Reshaping a minibinder for a nucleotidyltransferase domain protein

The target is a nucleotidyltransferase domain-containing protein from unclassified Elusimicrobiota, possibly a single domain of it: MNDSEKLKEQTGIIIKTVLKYYPDVQAVYLFGSHGSADERPDSDIDIAVLFSPPSAGRIGALSMSDLKFELEEALGRKADVVNLRLMNTIFQKEIIEADERIYCADEYRADEFEMLTISKYQRLNEERRGIIDSVLAGGNFYNL

The starting design is a 63-residue minibinder: QSKLFLKIFKVLGRFKNKELSYYLMFQFYKEYRERKKKGEDFRKFMKEKLEEFEKLKEEEEKQ

Structure prediction before any mutation:
Amino acid sequence: MNDSEKLKEQTGIIIKTVLKYYPDVQAVYLFGSHGSADERPDSDIDIAVLFSPPSAGRIGALSMSDLKFELEEALGRKADVVNLRLMNTIFQKEIIEADERIYCADEYRADEFEMLTISKYQRLNEERRGIIDSVLAGGNFYNL
Amino acid sequence: QSKLFLKIFKVLGRFKNKELSYYLMFQFYKEYRERKKKGEDFRKFMKEKLEEFEKLKEEEEKQ
């Protein structure tokens, strides 16, 4: 089985297992170094799960979930499973940039989440730049 | 993501009409996703959209 076929098999297992525990999931993403030239067969697999806003709040952290443990058993690899809506904007933006949305129940809602994350990231980025520019324009770095 | 991509979100984020801003951002993002799936060169697309949105922003300022 080549690396492409192995990835498809693992992806199928991930999607099936996520749907078993959370049939209302909106999307599933892979992130991190999976599929890179440096990925080892035994490396951790990083999975982000997108829920609706109310469900994300009810479910909370996935680090000690039955989902995480079943995934690890089924894949034979350690898995980091995160509740994507609960992550900070910079982390969310990095996951979106990886462009590895392996499952999507409703493209409208997943695209809405991604668009809003990018919008928030842009505002955060602009605010940080405004602070730096103000310091430089003021001519006194130590008065922050 | 490119400087053009973030600049488009910057222009749209400056709209006074926040409902229009949301609509334009979402429509732009959906079209961007479709073109990316097809493997098309979307740099020309983004340049055209930036010009379009800057023009719409100027029209908003005249109101």

The site is mostly helical. The target's hydrophobic Met115, Leu116 and Ile118 lie among acidic residues, including Asp99, Asp111, Glu112, Glu114 and Glu126, and the binder covers them with its first two helices. Every structure and outcome here is computed, with no input from binding measurements. All replacements are in the binder, and each mutant is made from, and compared with, the best design so far.

What happens with K10N/Y29N, an asparagine in each of those helices?

Result: The mutant is predicted to bind far worse. In the starting binder, Lys10 forms a salt bridge with target Glu126, while Tyr29 lies against target Asp111, Met115 and Ile118 and hydrogen-bonds to Glu114. The mutant cannot be placed reliably, and the two replacements cannot be judged separately.

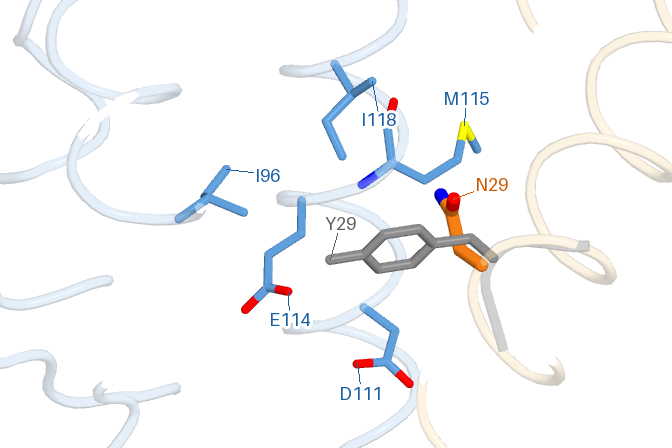
Y29N overlaid on the earlier pose near target Glu114, Met115 and Ile118, with the old side chain gray, the new one orange and target residues blue. Here and below, any dashes link polar atoms that lie close in one sampled model; some don't hold up in repeat predictions, and the text doesn't count them.

How does the first helix take F9A/K10I?

Result: The predicted effect is strongly negative. Binder Phe9 normally meets target Met115, Ile118, Ser119 and Gln122. Alanine removes its ring and isoleucine removes the neighboring charge, which may be why no convincing binding mode emerges.

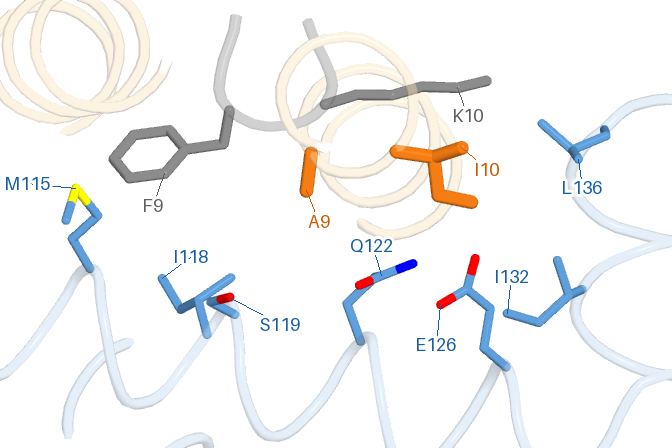
F9A/K10I beside target Met115, Ile118, Gln122 and Glu126.

What about Q1F/K10S, changing the N-terminal loop and first helix?

Result: This mutant is predicted to bind far better and becomes the best design so far. Binder Gln1 touched only target Glu97; Phe1 also reaches Lys93, Ile96 and Ile118, and its backbone hydrogen-bonds to Glu97. Binder Ser10 stays against target Gln122 and trades the Glu126 salt bridge for a hydrogen bond. The ring plausibly extends the hydrophobic interface, though either replacement could contribute.

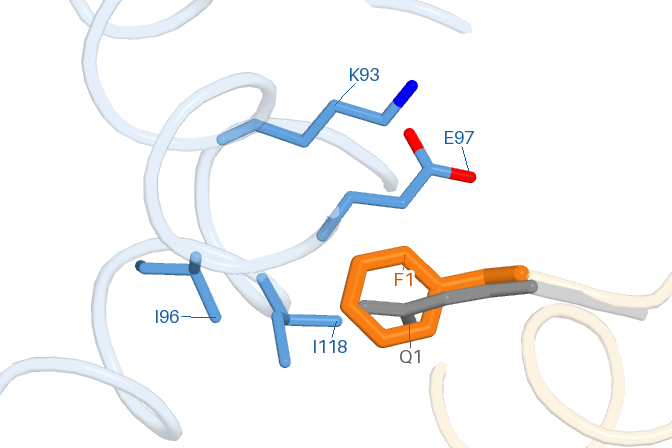
Q1F among target Lys93, Ile96, Glu97 and Ile118.

How does this acidic site respond to the positive charges of S10R/Y29K?

Result: The pair is predicted to be highly deleterious. The binder gives up Ser10's hydroxyl and Tyr29's ring, and has no dependable placement. Complementary charge alone seems insufficient.

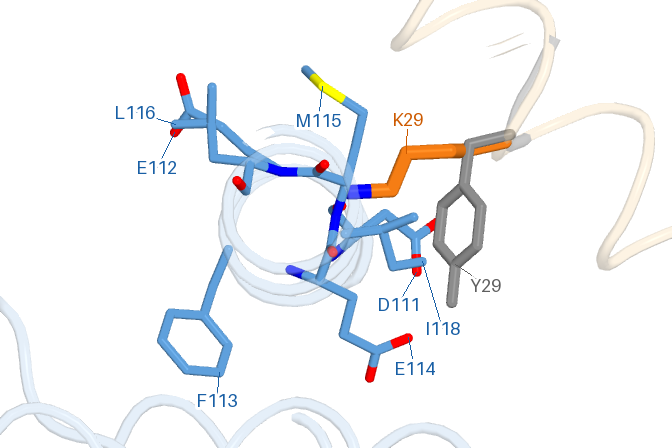
Y29K overlaid on the earlier pose near target Asp111, Glu114 and Met115.

And if the second helix receives M25K/K30R?

Result: The predicted effect is positive, and both replacements carry forward. Binder Lys25 keeps methionine's contact with target Met115 and adds a hydrogen bond to Ser119. Where binder Lys30 only grazed target Asp111, Arg30 forms a salt bridge and rests against target Tyr108. These long side chains may suit the site by combining packing with a polar partner.

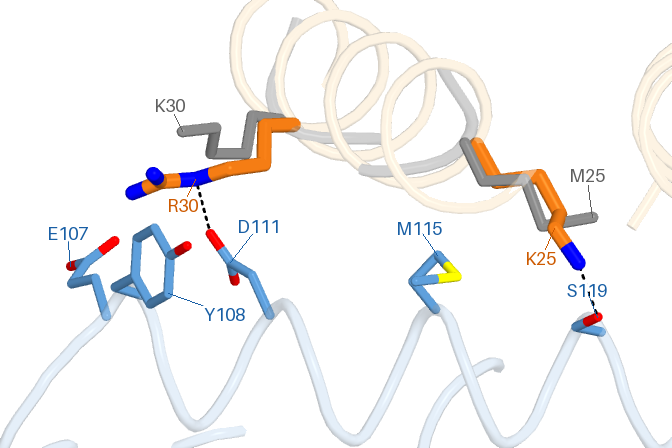
M25K/K30R beside target Tyr108, Asp111, Met115 and Ser119.

What follows from F1Y/Y29N?

Result: Predicted binding is far worse. Binder Tyr1 retains phenylalanine's contacts, but the short Asn29 scarcely reaches the target and loses the hydrogen bond to its Glu114, making it the likelier cause. Salt bridges from binder Arg14 and Lys37 also disappear.

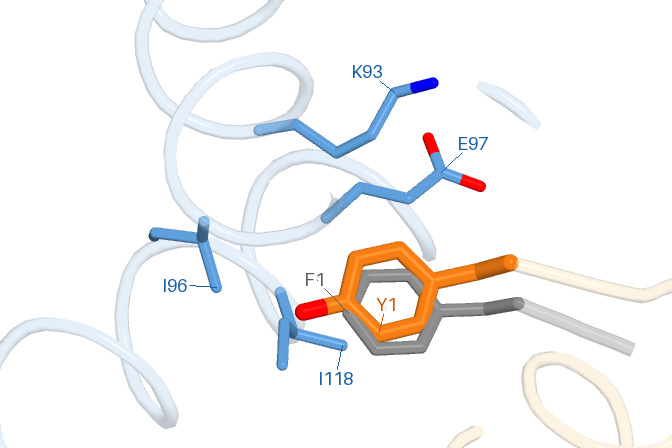
F1Y among target Lys93, Ile96, Glu97 and Ile118.

How does Y22M/R33Q, in the second helix, fare?

Result: It is predicted to be strongly deleterious. Binder Met22 still covers target Met115 and Leu116 but lacks tyrosine's hydrogen bond to Glu112. Binder Arg33 formed salt bridges with target Asp99, Asp111 and Glu114, whereas neutral Gln33 merely brushes Glu114.

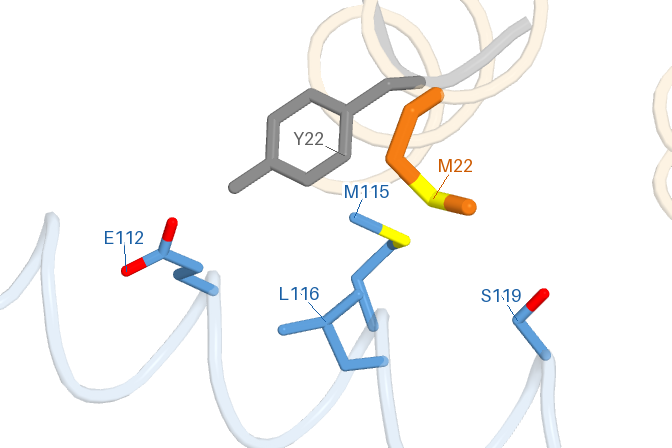
Y22M beside target Glu112, Met115 and Leu116.

What does F1M/R30Q do?

Result: The predicted effect is large and negative. Binder Met1 keeps target Glu97 and Ile118 but loses Lys93. Binder Gln30 forfeits the salt bridge to target Asp111 and hardly meets Tyr108, so both losses may count.

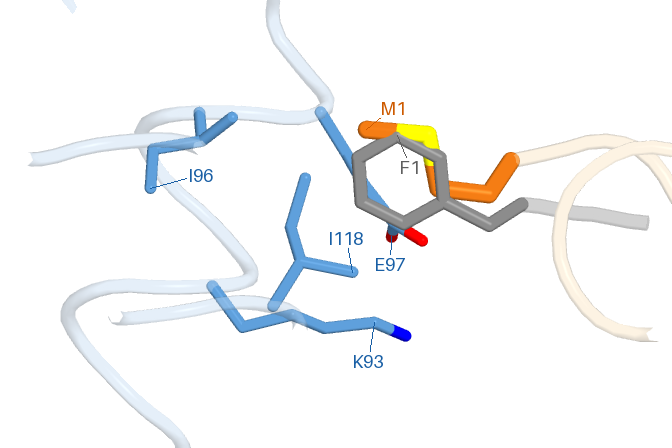
F1M near target Lys93, Glu97 and Ile118.

What if two tyrosines change together, in Y22A/Y29K?

Result: The mutant is predicted to bind much worse. Both binder rings covered target Met115 while hydrogen-bonding to a glutamate. Without them, no trustworthy complex is found.

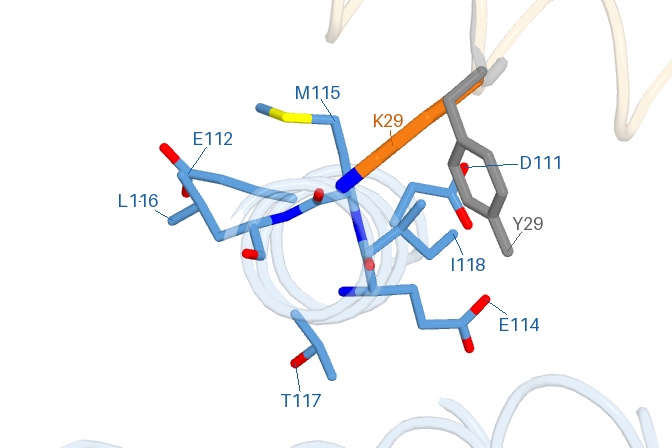
Y29K overlaid on the earlier pose beside target Glu114, Met115 and Ile118.

How about F9Y/Y29K, adding one tyrosine and removing another?

Result: This too is predicted to be highly deleterious, with the binder's placement uncertain. The earlier Lys29 mutants fare the same way, so we learn little about whether binder position 9 tolerates a hydroxyl.

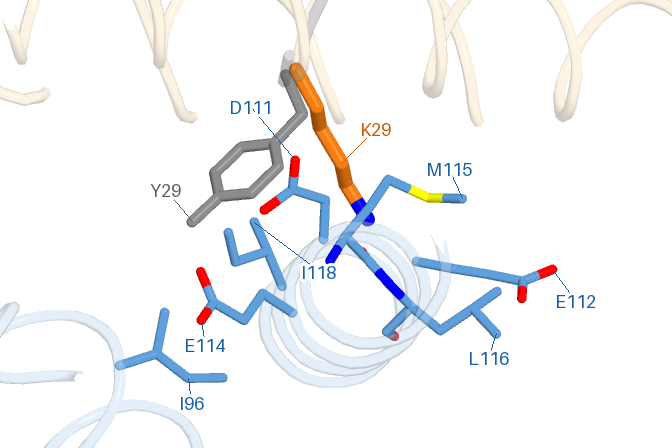
Y29K superimposed on the earlier pose near target Asp111, Glu114 and Ile118.

What comes of Y29I/K36Q in the second helix?

Result: The predicted effect is strongly negative. The binder sits differently: Ile29 meets target Met115 and Leu116, and binder Gln36 touches target Tyr108, whereas lysine had paired with Asp99. Hydrophobicity at position 29 apparently does not guarantee the original arrangement.

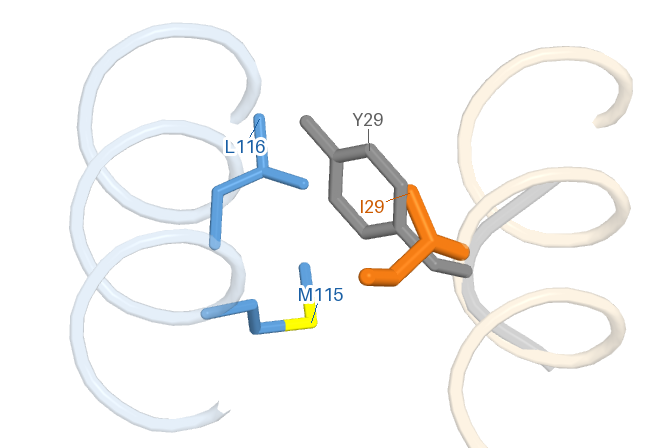
Y29I near target Met115 and Leu116, with the old binder overlaid on the new pose.

Where does F9I/Y22F, changing two aromatic residues, lead?

Result: The mutant is predicted to bind far worse. Of phenylalanine's partners, binder Ile9 keeps only target Ser119, leaving the hydrophobic Met115 and Ile118. Binder Phe22 preserves tyrosine's packing but has no hydroxyl to offer target Glu112. Either loss could be responsible.

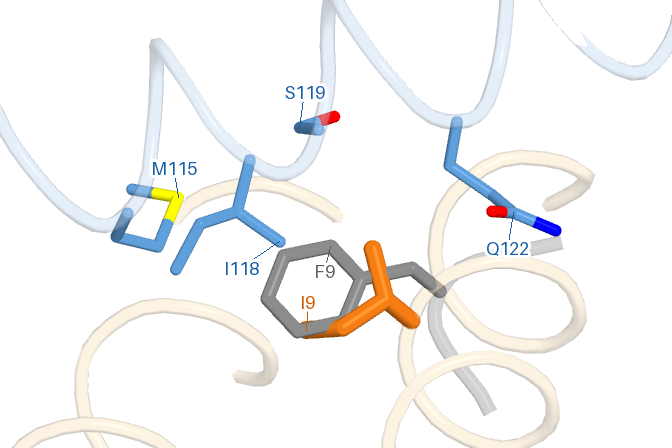
F9I beside target Met115, Ile118, Ser119 and Gln122.

And Y29M/R33E, which includes a charge reversal?

Result: Binding is predicted to be far worse. The pose changes, putting binder Met29 against target Met115 and Leu116, and binder Glu33 against target Tyr108. Glutamate would probably be repelled by arginine's former acidic partners.

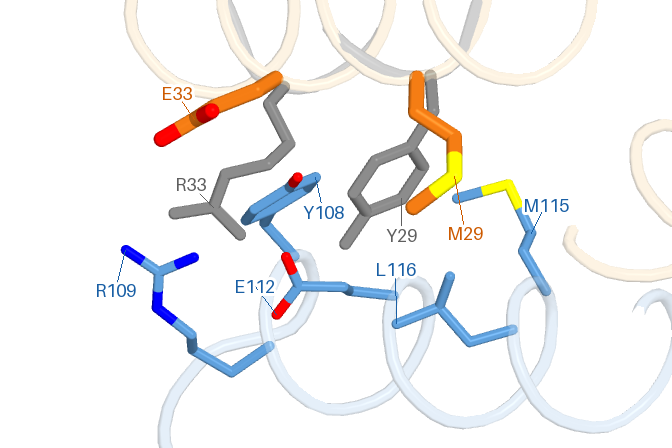
Y29M/R33E near target Tyr108, Met115 and Leu116, with the old binder overlaid on the new pose.

What should we expect of F9L/Y22Q?

Result: The predicted effect is sharply negative. Binder Leu9 retains only target Ile118, and binder Gln22 just skims target Met115 and Leu116, with no bond to Glu112. Binder Phe26 also loses target Met115, suggesting that the hydrophobic center is less well covered.

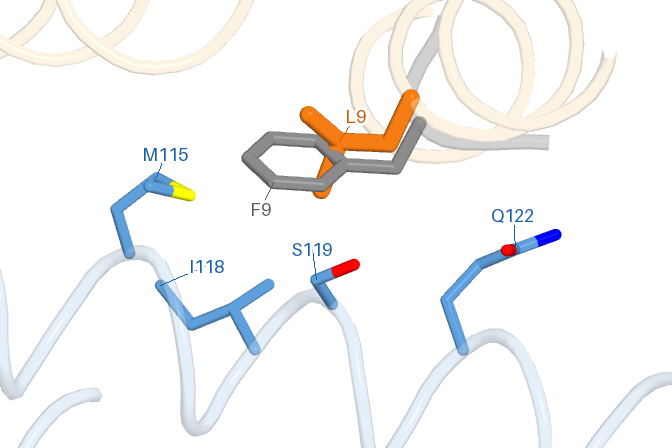
F9L beside target Met115, Ile118, Ser119 and Gln122.

How does the second helix respond to Y22P/K25F?

Result: The pair is predicted to be severely deleterious. Binder Tyr22 and Lys25 supplied hydrogen bonds to target Glu112 and Ser119, which neither new side chain can make. Proline may also distort the helix, but no reliable pose is available to check.

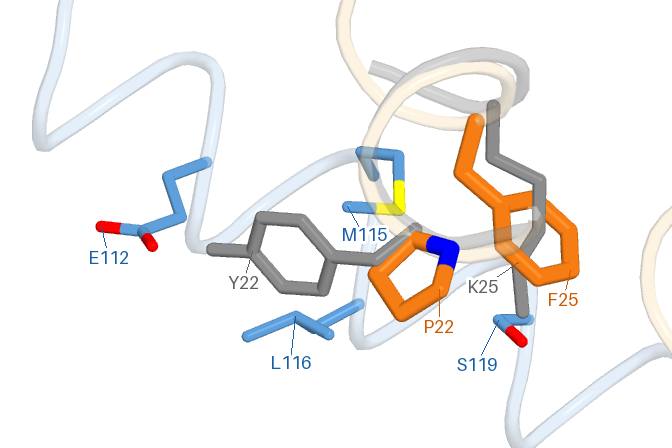
Y22P/K25F overlaid on the earlier pose near target Glu112, Met115, Leu116 and Ser119.

What happens with F1R/Y22F?

Result: This mutant is predicted to bind worse. Unlike phenylalanine, binder Arg1 finds no lasting partner on the target. Binder Phe22 still covers target Met115 and Leu116 but no longer engages Glu112.

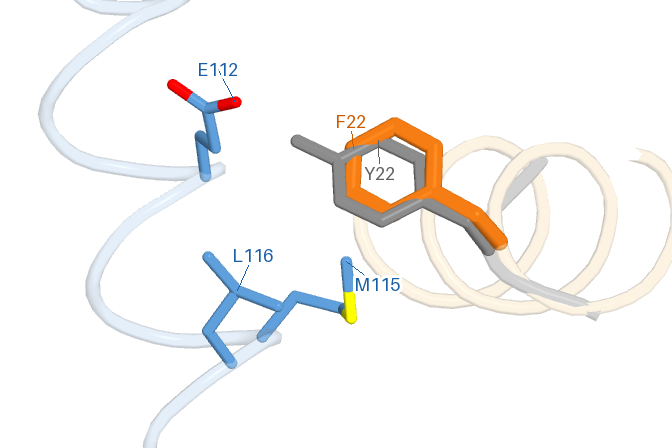
Y22F beside target Glu112, Met115 and Leu116.

What about F26L/F42Q, in the second and third helices?

Result: The pair is predicted to be beneficial, giving a new best design so far. Binder Leu26 keeps the ring's contacts with target Tyr108, Glu112 and Met115, though not Asp111, and binder Lys36 now also rests against its salt-bridge partner, target Asp99. Binder position 42 has no consistent contact before or after. The contacts do not clearly explain the gain.

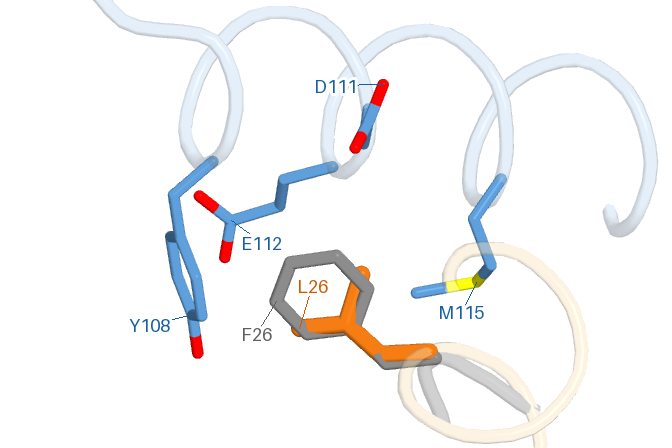
F26L among target Tyr108, Asp111, Glu112 and Met115.

How does Y29L/K36R fare?

Result: The predicted effect is negative. Binder Leu29 lies against target Glu114, Met115 and Ile118 but lacks tyrosine's hydrogen bond. Binder Arg36 keeps the salt bridge to target Asp99 and adds a hydrogen bond to the Glu97 backbone, which apparently does not compensate.

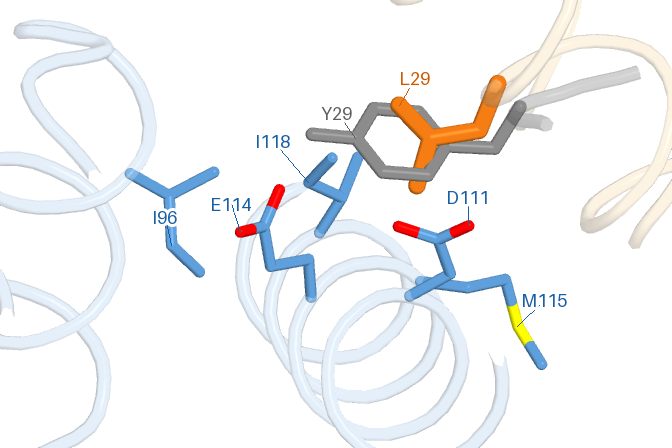
Y29L beside target Asp111, Glu114, Met115 and Ile118.

And if K25T/R33Q puts two neutral residues in the second helix?

Result: The mutant is predicted to bind far worse. It cannot be positioned with any certainty. Threonine lacks the reach with which binder Lys25 met target Met115 and Ser119, and glutamine cannot reproduce binder Arg33's salt bridges; both may matter.

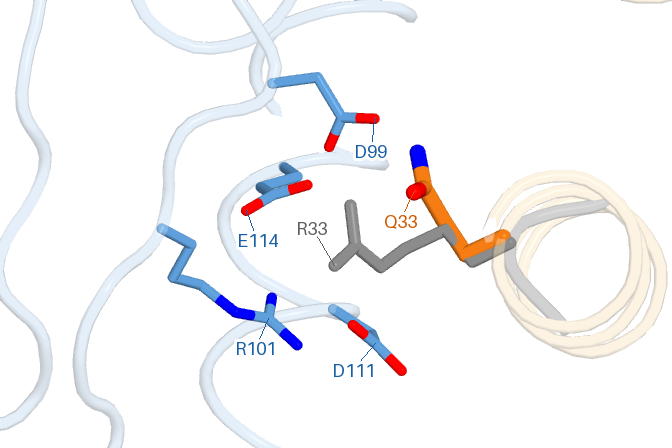
R33Q overlaid on the earlier pose near target Asp99, Arg101, Asp111 and Glu114.

The best design overall carries Q1F/K10S/M25K/F26L/K30R/F42Q and is predicted to bind far better than the start, with a confidently modelled interface: FSKLFLKIFSVLGRFKNKELSYYLKLQFYREYRERKKKGEDQRKFMKEKLEEFEKLKEEEEKQ

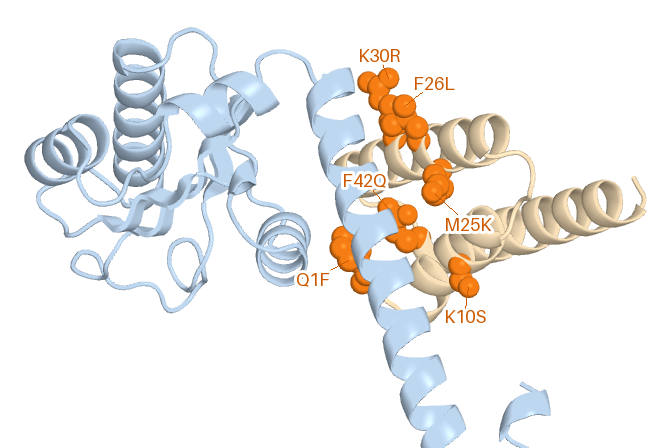
The final complex, with the target pale blue, the binder pale orange and the side chains that differ from the start as orange spheres.

What, then, does this target want? The predictions favor aromatic cover for its Met115, Leu116 and Ile118, supplied by binder Phe1, Phe9, Tyr22 and Tyr29, with the tyrosines also hydrogen-bonding to target Glu112 and Glu114. Leucine suffices at binder position 26. Around this center, they favor binder Arg30, Arg33 and Lys36 facing the target's acidic Asp99, Asp111 and Glu114, and hydrogen bonds from binder Ser10 and Lys25 to target Glu126 and Ser119.

They disfavor losing the rings at binder positions 1 and 9, replacing either of those tyrosines, and neutralizing or reversing the charge at 33. Because the replacements all come in pairs, each single-position preference remains an inference.